The binder covers a patch of short helices and adjoining loops on a bacterial DJ-1 family protein, a surface that mixes hydrophobic side chains with polar and charged ones. Every structure and binding change described here comes from computation, and none is an experimental observation.

Target sequence: MVYIILGKGFEPVEAIAPCDILRRGGVDVKLAGIGGKTVEAAHGVTVAADCTVEEIDQNALEMIVLPGGLGGVESILGCQAALDAVKRAWDGGKYVAAICAGPTVLAKLGITAGRRATCYPGCETQMPGTEYTPVQAQQDGKLITGQAPGASFAFGLKLLAALRGEQTAADVAEGMVIRG

Starting minibinder, 94 residues: GLREQAARIERLHAELQRRVNRLNARAERRRREGELREGRRVQDAADLFGFILRQSQSVFARAQAEPSPGKRAEAYRTVIEGLQKLLANIRAFE

Backbone model:
Amino acid sequence: MVYIILGKGFEPVEAIAPCDILRRGGVDVKLAGIGGKTVEAAHGVTVAADCTVEEIDQNALEMIVLPGGLGGVESILGCQAALDAVKRAWDGGKYVAAICAGPTVLAKLGITAGRRATCYPGCETQMPGTEYTPVQAQQDGKLITGQAPGASFAFGLKLLAALRGEQTAADVAEGMVIRG
Amino acid sequence: GLREQAARIERLHAELQRRVNRLNARAERRRREGELREGRRVQDAADLFGFILRQSQSVFARAQAEPSPGKRAEAYRTVIEGLQKLLANIRAFE
Repeated sequence: MVYIILGKGFEPVEAIAPCDILRRGGVDVKLAGIGGKTVEAAHGVTVAADCTVEEIDQNALEMIVLPGGLGGVESILGCQAALDAVKRAWDGGKYVAAICAGPTVLAKLGITAGRRATCYPGCETQMPGTEYTPVQAQQDGKLITGQAPGASFAFGLKLLAALRGEQTAADVAEGMVIRG
Repeated sequence: GLREQAARIERLHAELQRRVNRLNARAERRRREGELREGRRVQDAADLFGFILRQSQSVFARAQAEPSPGKRAEAYRTVIEGLQKLLANIRAFE
């Protein structure tokens, strides 16, 4: 099971594109809302989540994903249940992923120090000890990061490749007509 | 010392807050003038810089509660380095 945590003000493309890609690849994905199942994204979009962050099943979890969006990231930082879920997943040897401003949450939890990661340009100032890489998607073991909204597809494909292999990711990319 | 580092952080936070406030005002002014694309560009930058500044303020508050003087000094140095980069980024944007 992959959980994507949605806080009020999350960047919609950074949540929905990975969700779409992973589900096309046969991965079970749940959108987990902070404060309820109806989550207001940035840019006037409202999303119905599948569960709340308190309902995350750590035993079924294989990956947690943190979208960006400055409001969404601040919502996550203010939610102890979300922070605990991320830290437990990491300490339990599970994949942890974040995109845009989302990697700053992982830095605050001590996950990115001594590792390679990307983030929205400028956010690396909040990621001490992290080797910042200005790439669309970066993997360092079980840590996977995406740079910005425009990297949402590359990020989603790297998540799928990590969970189901490169061939599955390539097949999904072809079916979605992702060029490059 | 620790008191001098803390005072420096407080001065940097105040200066950066003034710059973020000016960017917010610039974004609003551009929107009122009908320069919607430029207004959005400036607003997005102000939002990002403001977000980074708020994170720094939170980290500083937590560092002030650290009982180990050595760990506190290291945390303060890290905060200062990040704020210097933020200031450089704001100046380059301006």

From its second helix, the binder sets Leu48, Phe51, Ile52, Arg54 and Gln55 against the target. Its third helix adds Thr78 and Lys85, which meet the target's Pro128 and Thr125, respectively. Each round tests one swap against the parent sequence, the best design so far.

Round 1 tests I52S on the second helix, where Ile52 rests against the target's Gly122 and Gln126. Predicted binding is weaker, and the swap is dropped. Ser52 reaches only Gln126. Nearby, the binder's Phe51 loses touch with target Ala101, and its Gln55 loses a hydrogen bond to target Thr104. A small polar side chain probably leaves this space underfilled.

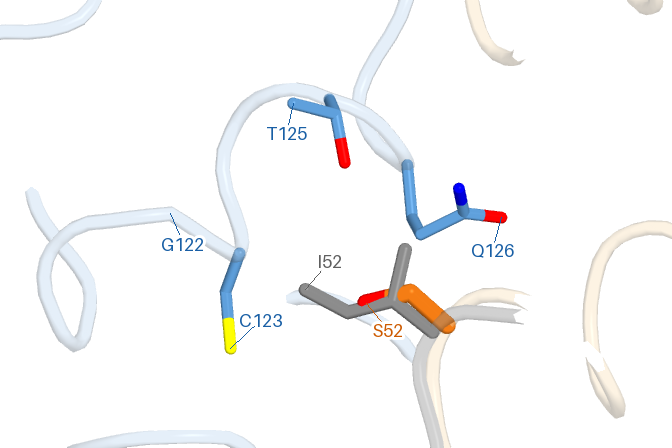
The I52S swap, with the old side chain in gray, the new one in orange, and target Gly122, Cys123, Thr125 and Gln126 in blue. Dashes in these pictures mark polar contacts in a single prediction; only those that persist from model to model count as bonds in the text.

Round 2 moves to the third helix with Q84R. Gln84 has no lasting contact with the target. The swap is predicted to be harmless but brings no gain, so glutamine stays. Arg84 finds no partner either, which likely explains why the added charge matters so little.

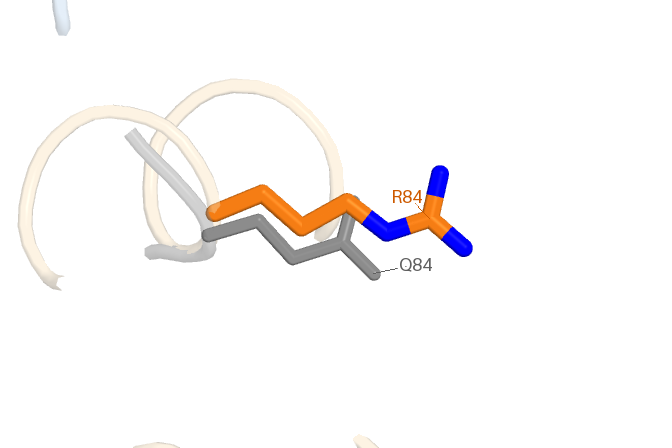
The Q84R swap, with no target residue near enough to be drawn.

In round 3, L86D replaces a third-helix leucine that only grazes the target's Thr125. The swap is computed to be favorable and enters the parent sequence. Asp86 sits against Thr125 and hydrogen-bonds to it. Elsewhere, binder Ser58 gains a hydrogen bond to target Lys108, while binder Ile52 slips off target Gly122. A carboxylate can accept a hydrogen bond from threonine, as a leucine side chain cannot, and this may be part of the benefit.

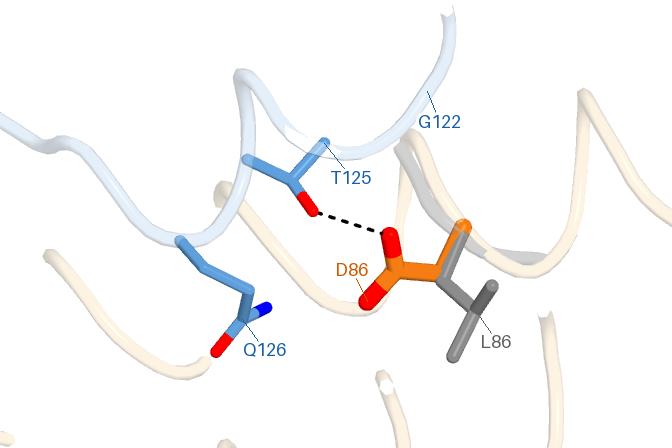
The L86D swap beside target Gly122, Thr125 and Gln126.

Round 4 makes D47I, at a second-helix aspartate that lightly brushes the target's Leu70. The variant is expected to be a weaker binder, and Asp47 is retained. Ile47 makes no more of Leu70 than aspartate does, and the hydrogen bond from binder Gln55 to target Thr104 disappears. The swap seems to add hydrophobic surface without burying it.

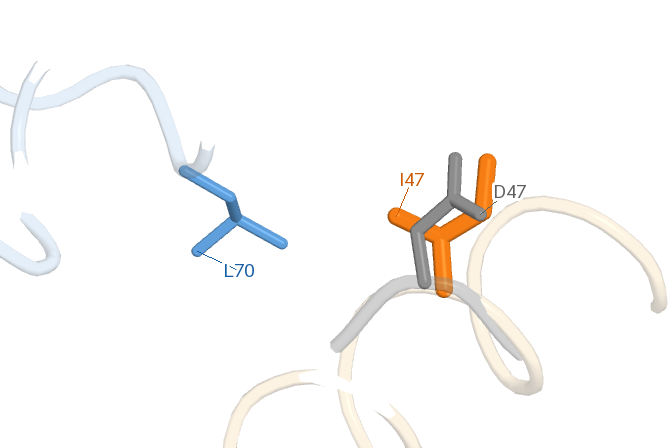
The D47I swap with target Leu70.

Round 5 tries F51L. Phe51, on the second helix, nestles among the target's Leu70, Val73, Glu74 and Ala101. The change is predicted to be harmful and is set aside. Leu51 keeps Leu70 and Glu74 but misses Val73 and Ala101, and a contact gained between binder Gln55 and target Leu77 does not compensate. Leucine is probably too small to fill the mostly nonpolar space that the ring occupies.

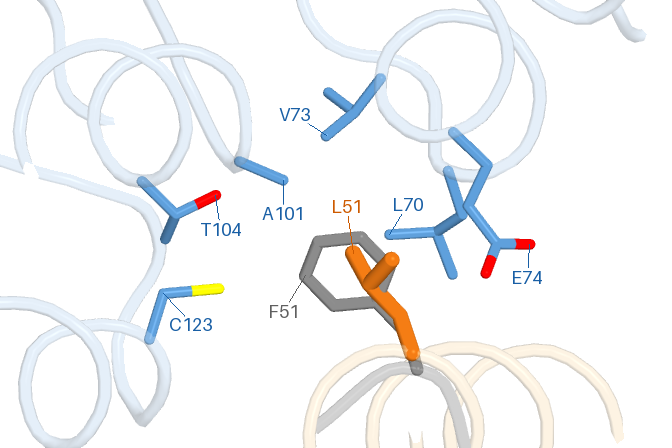
The F51L swap among target Leu70, Val73, Glu74 and Ala101.

Round 6 introduces L48M on the second helix, where the parent's Leu48 lies against target Leu70 and Tyr120. Predicted binding is essentially unchanged, so leucine remains. Met48 touches only Tyr120, and the hydrogen bonds from binder Gln55 and Ser58 to target Thr104 and Lys108 lapse. Either hydrophobic side chain appears able to cover the tyrosine.

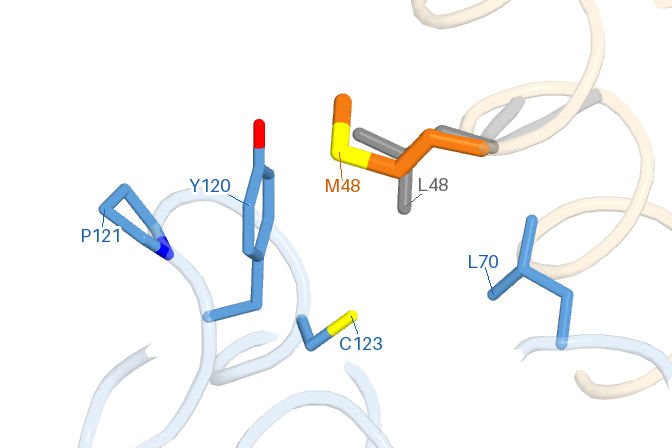
The L48M swap near target Leu70, Tyr120, Pro121 and Cys123.

Round 7, F51D, returns to the ring seated among target Leu70, Val73, Glu74 and Ala101. This swap is predicted to be severely damaging, and Phe51 stays. The binder can no longer be placed reliably on the target, so there are no new contacts to read. Aspartate presumably loses the ring's packing while forcing a negative charge among nonpolar groups and next to Glu74.

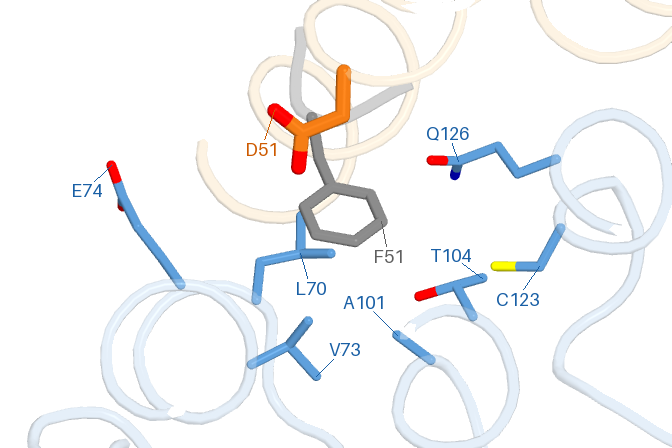
The F51D swap with target Leu70, Val73, Glu74 and Ala101.

In round 8, D86N puts an amide in place of the carboxylate that touches and hydrogen-bonds to target Thr125. The swap is computed to be unfavorable, leaving Asp86 in the parent sequence. Asn86 keeps both the packing and the hydrogen bond, so the contacts do not explain the difference. Because the two side chains are similar in shape, the negative charge itself may matter.

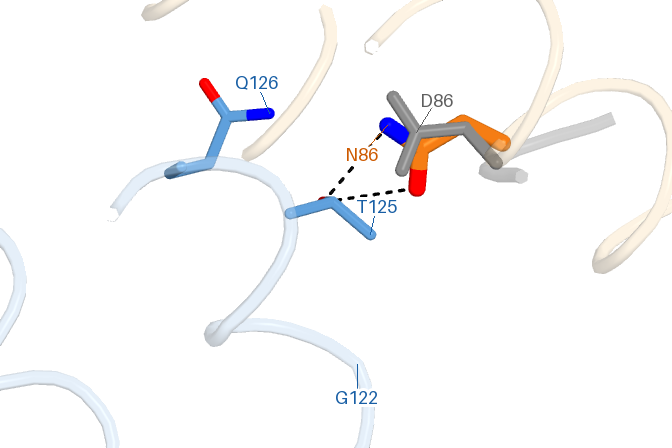
The D86N swap next to target Gly122, Thr125 and Gln126.

Round 9 tests T78W, at the third-helix threonine that leans on target Pro128. Predicted binding weakens, and threonine is kept. Trp78 spreads across the target's Thr125, Gln126 and Pro128, but binder Gln55 and Ser58 lose their hydrogen bonds to target Thr104 and Lys108. The bulky ring may win its local contacts by shifting how the second helix sits.

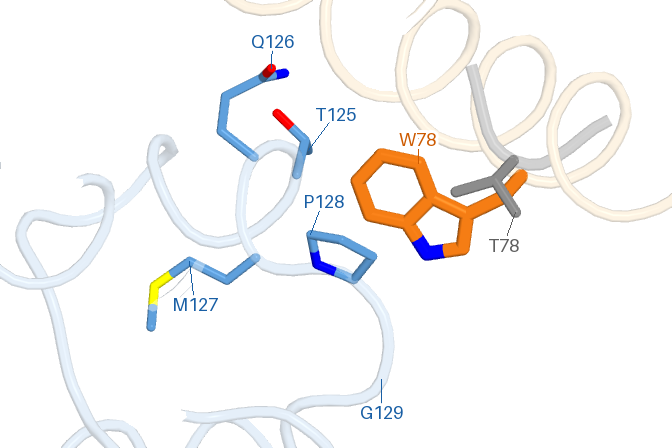
The T78W swap along the target stretch from Thr125 to Gly129.

Round 10 reverses a charge with D86K, at the aspartate hydrogen-bonded to target Thr125. The variant is expected to be a far weaker binder and is discarded. No trustworthy bound arrangement emerges. Aspartate ranks above neutral leucine and asparagine, and far above lysine, which suggests a preference for negative charge, although lysine's length could also contribute.

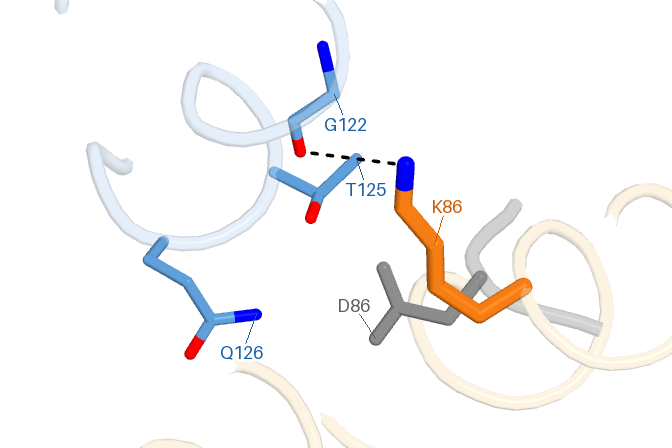
The D86K swap with target Gly122, Thr125 and Gln126.

Round 11 makes R54P on the second helix, where Arg54 forms a salt bridge with the target's Glu74. The swap is computed to be strongly unfavorable, so arginine stays. Pro54 has no steady partner, and neighboring Gln55 loses both its hydrogen bond to target Thr104 and its packing against target Gln126. Proline removes the charge and lacks the backbone NH that a helix relies on. Both effects probably count, and this round cannot separate them.

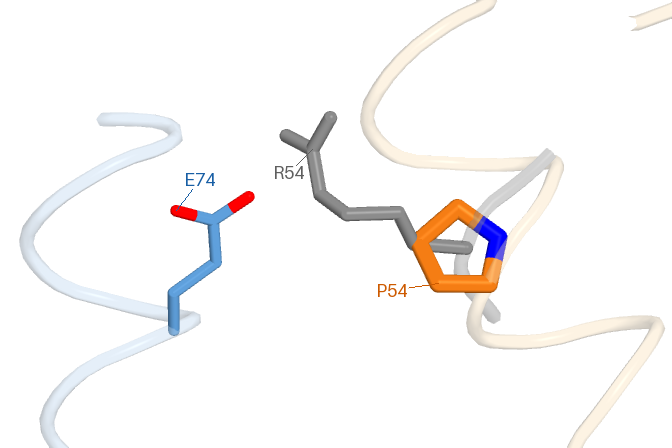
The R54P swap opposite target Glu74.

Round 12 tries Q55M. In the parent sequence, Gln55 of the second helix hydrogen-bonds to target Thr104 and touches target Gln126. Methionine is predicted to be tolerated, with no clear gain, and is not carried forward. Met55 lies against both residues without the hydrogen bond. A flexible side chain of similar size seems sufficient, so losing that bond is unlikely to explain the earlier setbacks by itself.

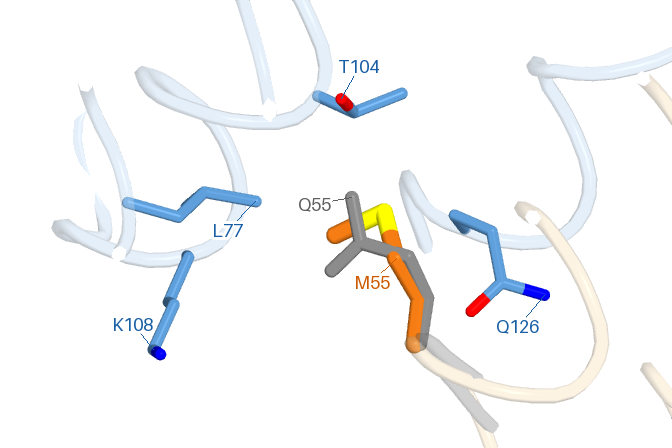
The Q55M swap among target Leu77, Thr104, Lys108 and Gln126.

In round 13, V59W changes a second-helix valine that has no consistent contact with the target. The swap is predicted to be advantageous and joins L86D in the parent sequence. Trp59 lies against the target's Ala107, Lys108 and Pro128 and hydrogen-bonds to the backbone of Gln126. Binder Arg62 gains a hydrogen bond to the backbone of target Lys108, while binder Gln55 gives up its bond to target Thr104. The indole likely spans a gap that valine cannot, offering a broad face for packing and an NH for the target backbone.

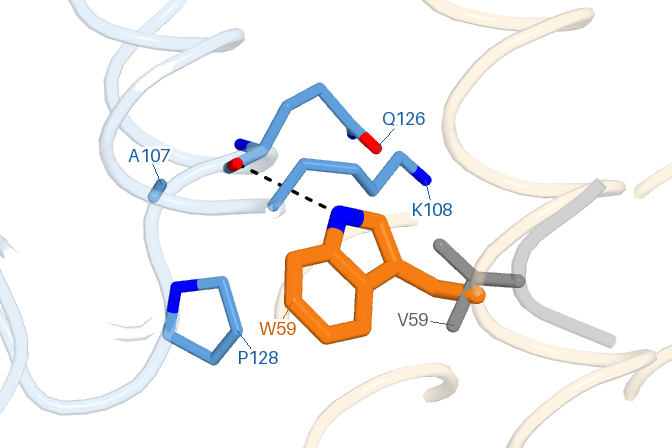
The V59W swap with target Ala107, Lys108, Gln126 and Pro128.

Round 14 tests Q55Y, with Gln55 now touching only the target's Gln126. Predicted binding is weaker, and the parent sequence stands. Tyr55 contacts target Leu77, Thr104, Lys108 and Gln126, and hydrogen-bonds to the Thr104 side chain and the backbone of Thr104 and Val105. However, binder Arg62 now sits close to the like charge of target Lys108. That repulsion, or crowding from a rigid ring one turn from the binder's Trp59, may outweigh the added contacts.

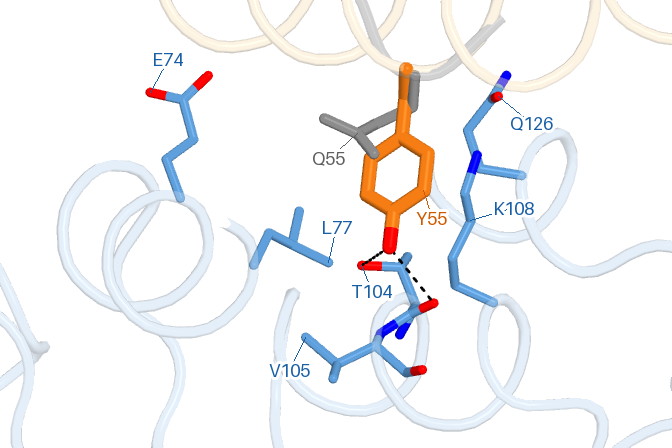
The Q55Y swap near target Leu77, Thr104, Val105, Lys108 and Gln126.

Round 15 makes I52L, where the parent's Ile52 rests on target Gln126. The swap is computed to be neutral, and isoleucine is retained. Leu52 meets the target's Gly122 and Cys123 instead. Taken with serine, this suggests that hydrophobic bulk matters more here than the exact branching.

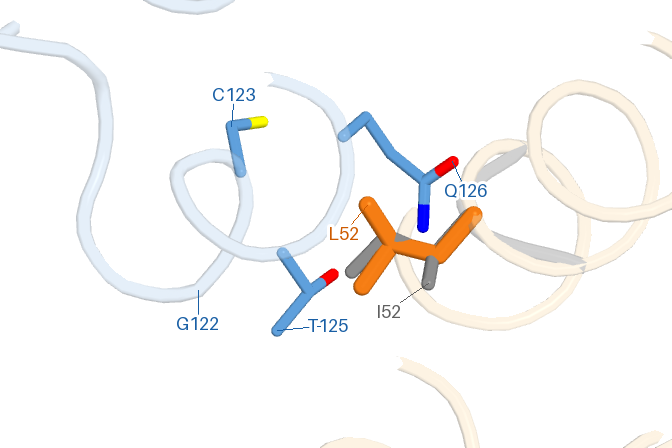
The I52L swap beside target Gly122, Cys123, Thr125 and Gln126.

The best design of the series carries L86D and V59W. Its predicted binding is far stronger than that of the starting design, and its interface is modelled with confidence.

Final sequence: GLREQAARIERLHAELQRRVNRLNARAERRRREGELREGRRVQDAADLFGFILRQSQSWFARAQAEPSPGKRAEAYRTVIEGLQKDLANIRAFE

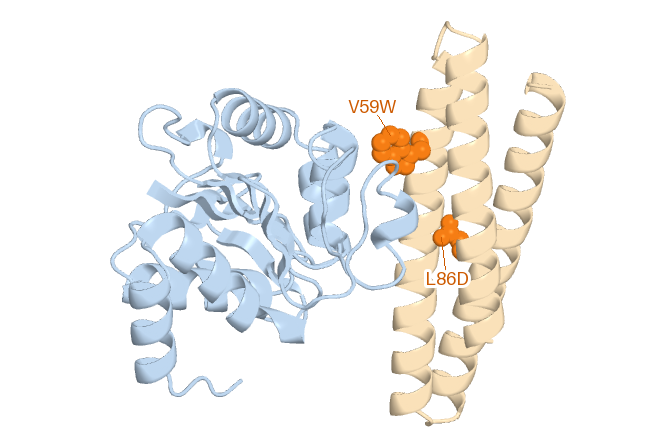
The whole final complex, with the target in pale blue, the binder in pale orange, and the side chains from V59W and L86D as orange spheres.

The predictions favor a binder whose second helix carries most of the interface. Position 51 does best with phenylalanine against the target's Leu70, Val73, Glu74 and Ala101, and position 59 with tryptophan reaching the target's Ala107, Lys108 and Pro128. Medium hydrophobic side chains suit position 48, over target Tyr120, and position 52, while position 55 accepts flexible glutamine or methionine. Around this core, binder Arg54 pairs with target Glu74, binder Ser56 makes a backbone hydrogen bond with target Gln126, and binder Ser58 and Arg62 engage target Lys108. On the third helix, aspartate is preferred at position 86, facing target Thr125, next to a salt bridge from binder Lys85 to target Glu124.

The predictions weigh most heavily against aspartate at 51, proline at 54 and lysine at 86. They also disfavor smaller side chains at 51 and 52, neutral ones at 86, isoleucine at 47, and large rings at 55 or 78, where extra contacts come with weaker predicted binding.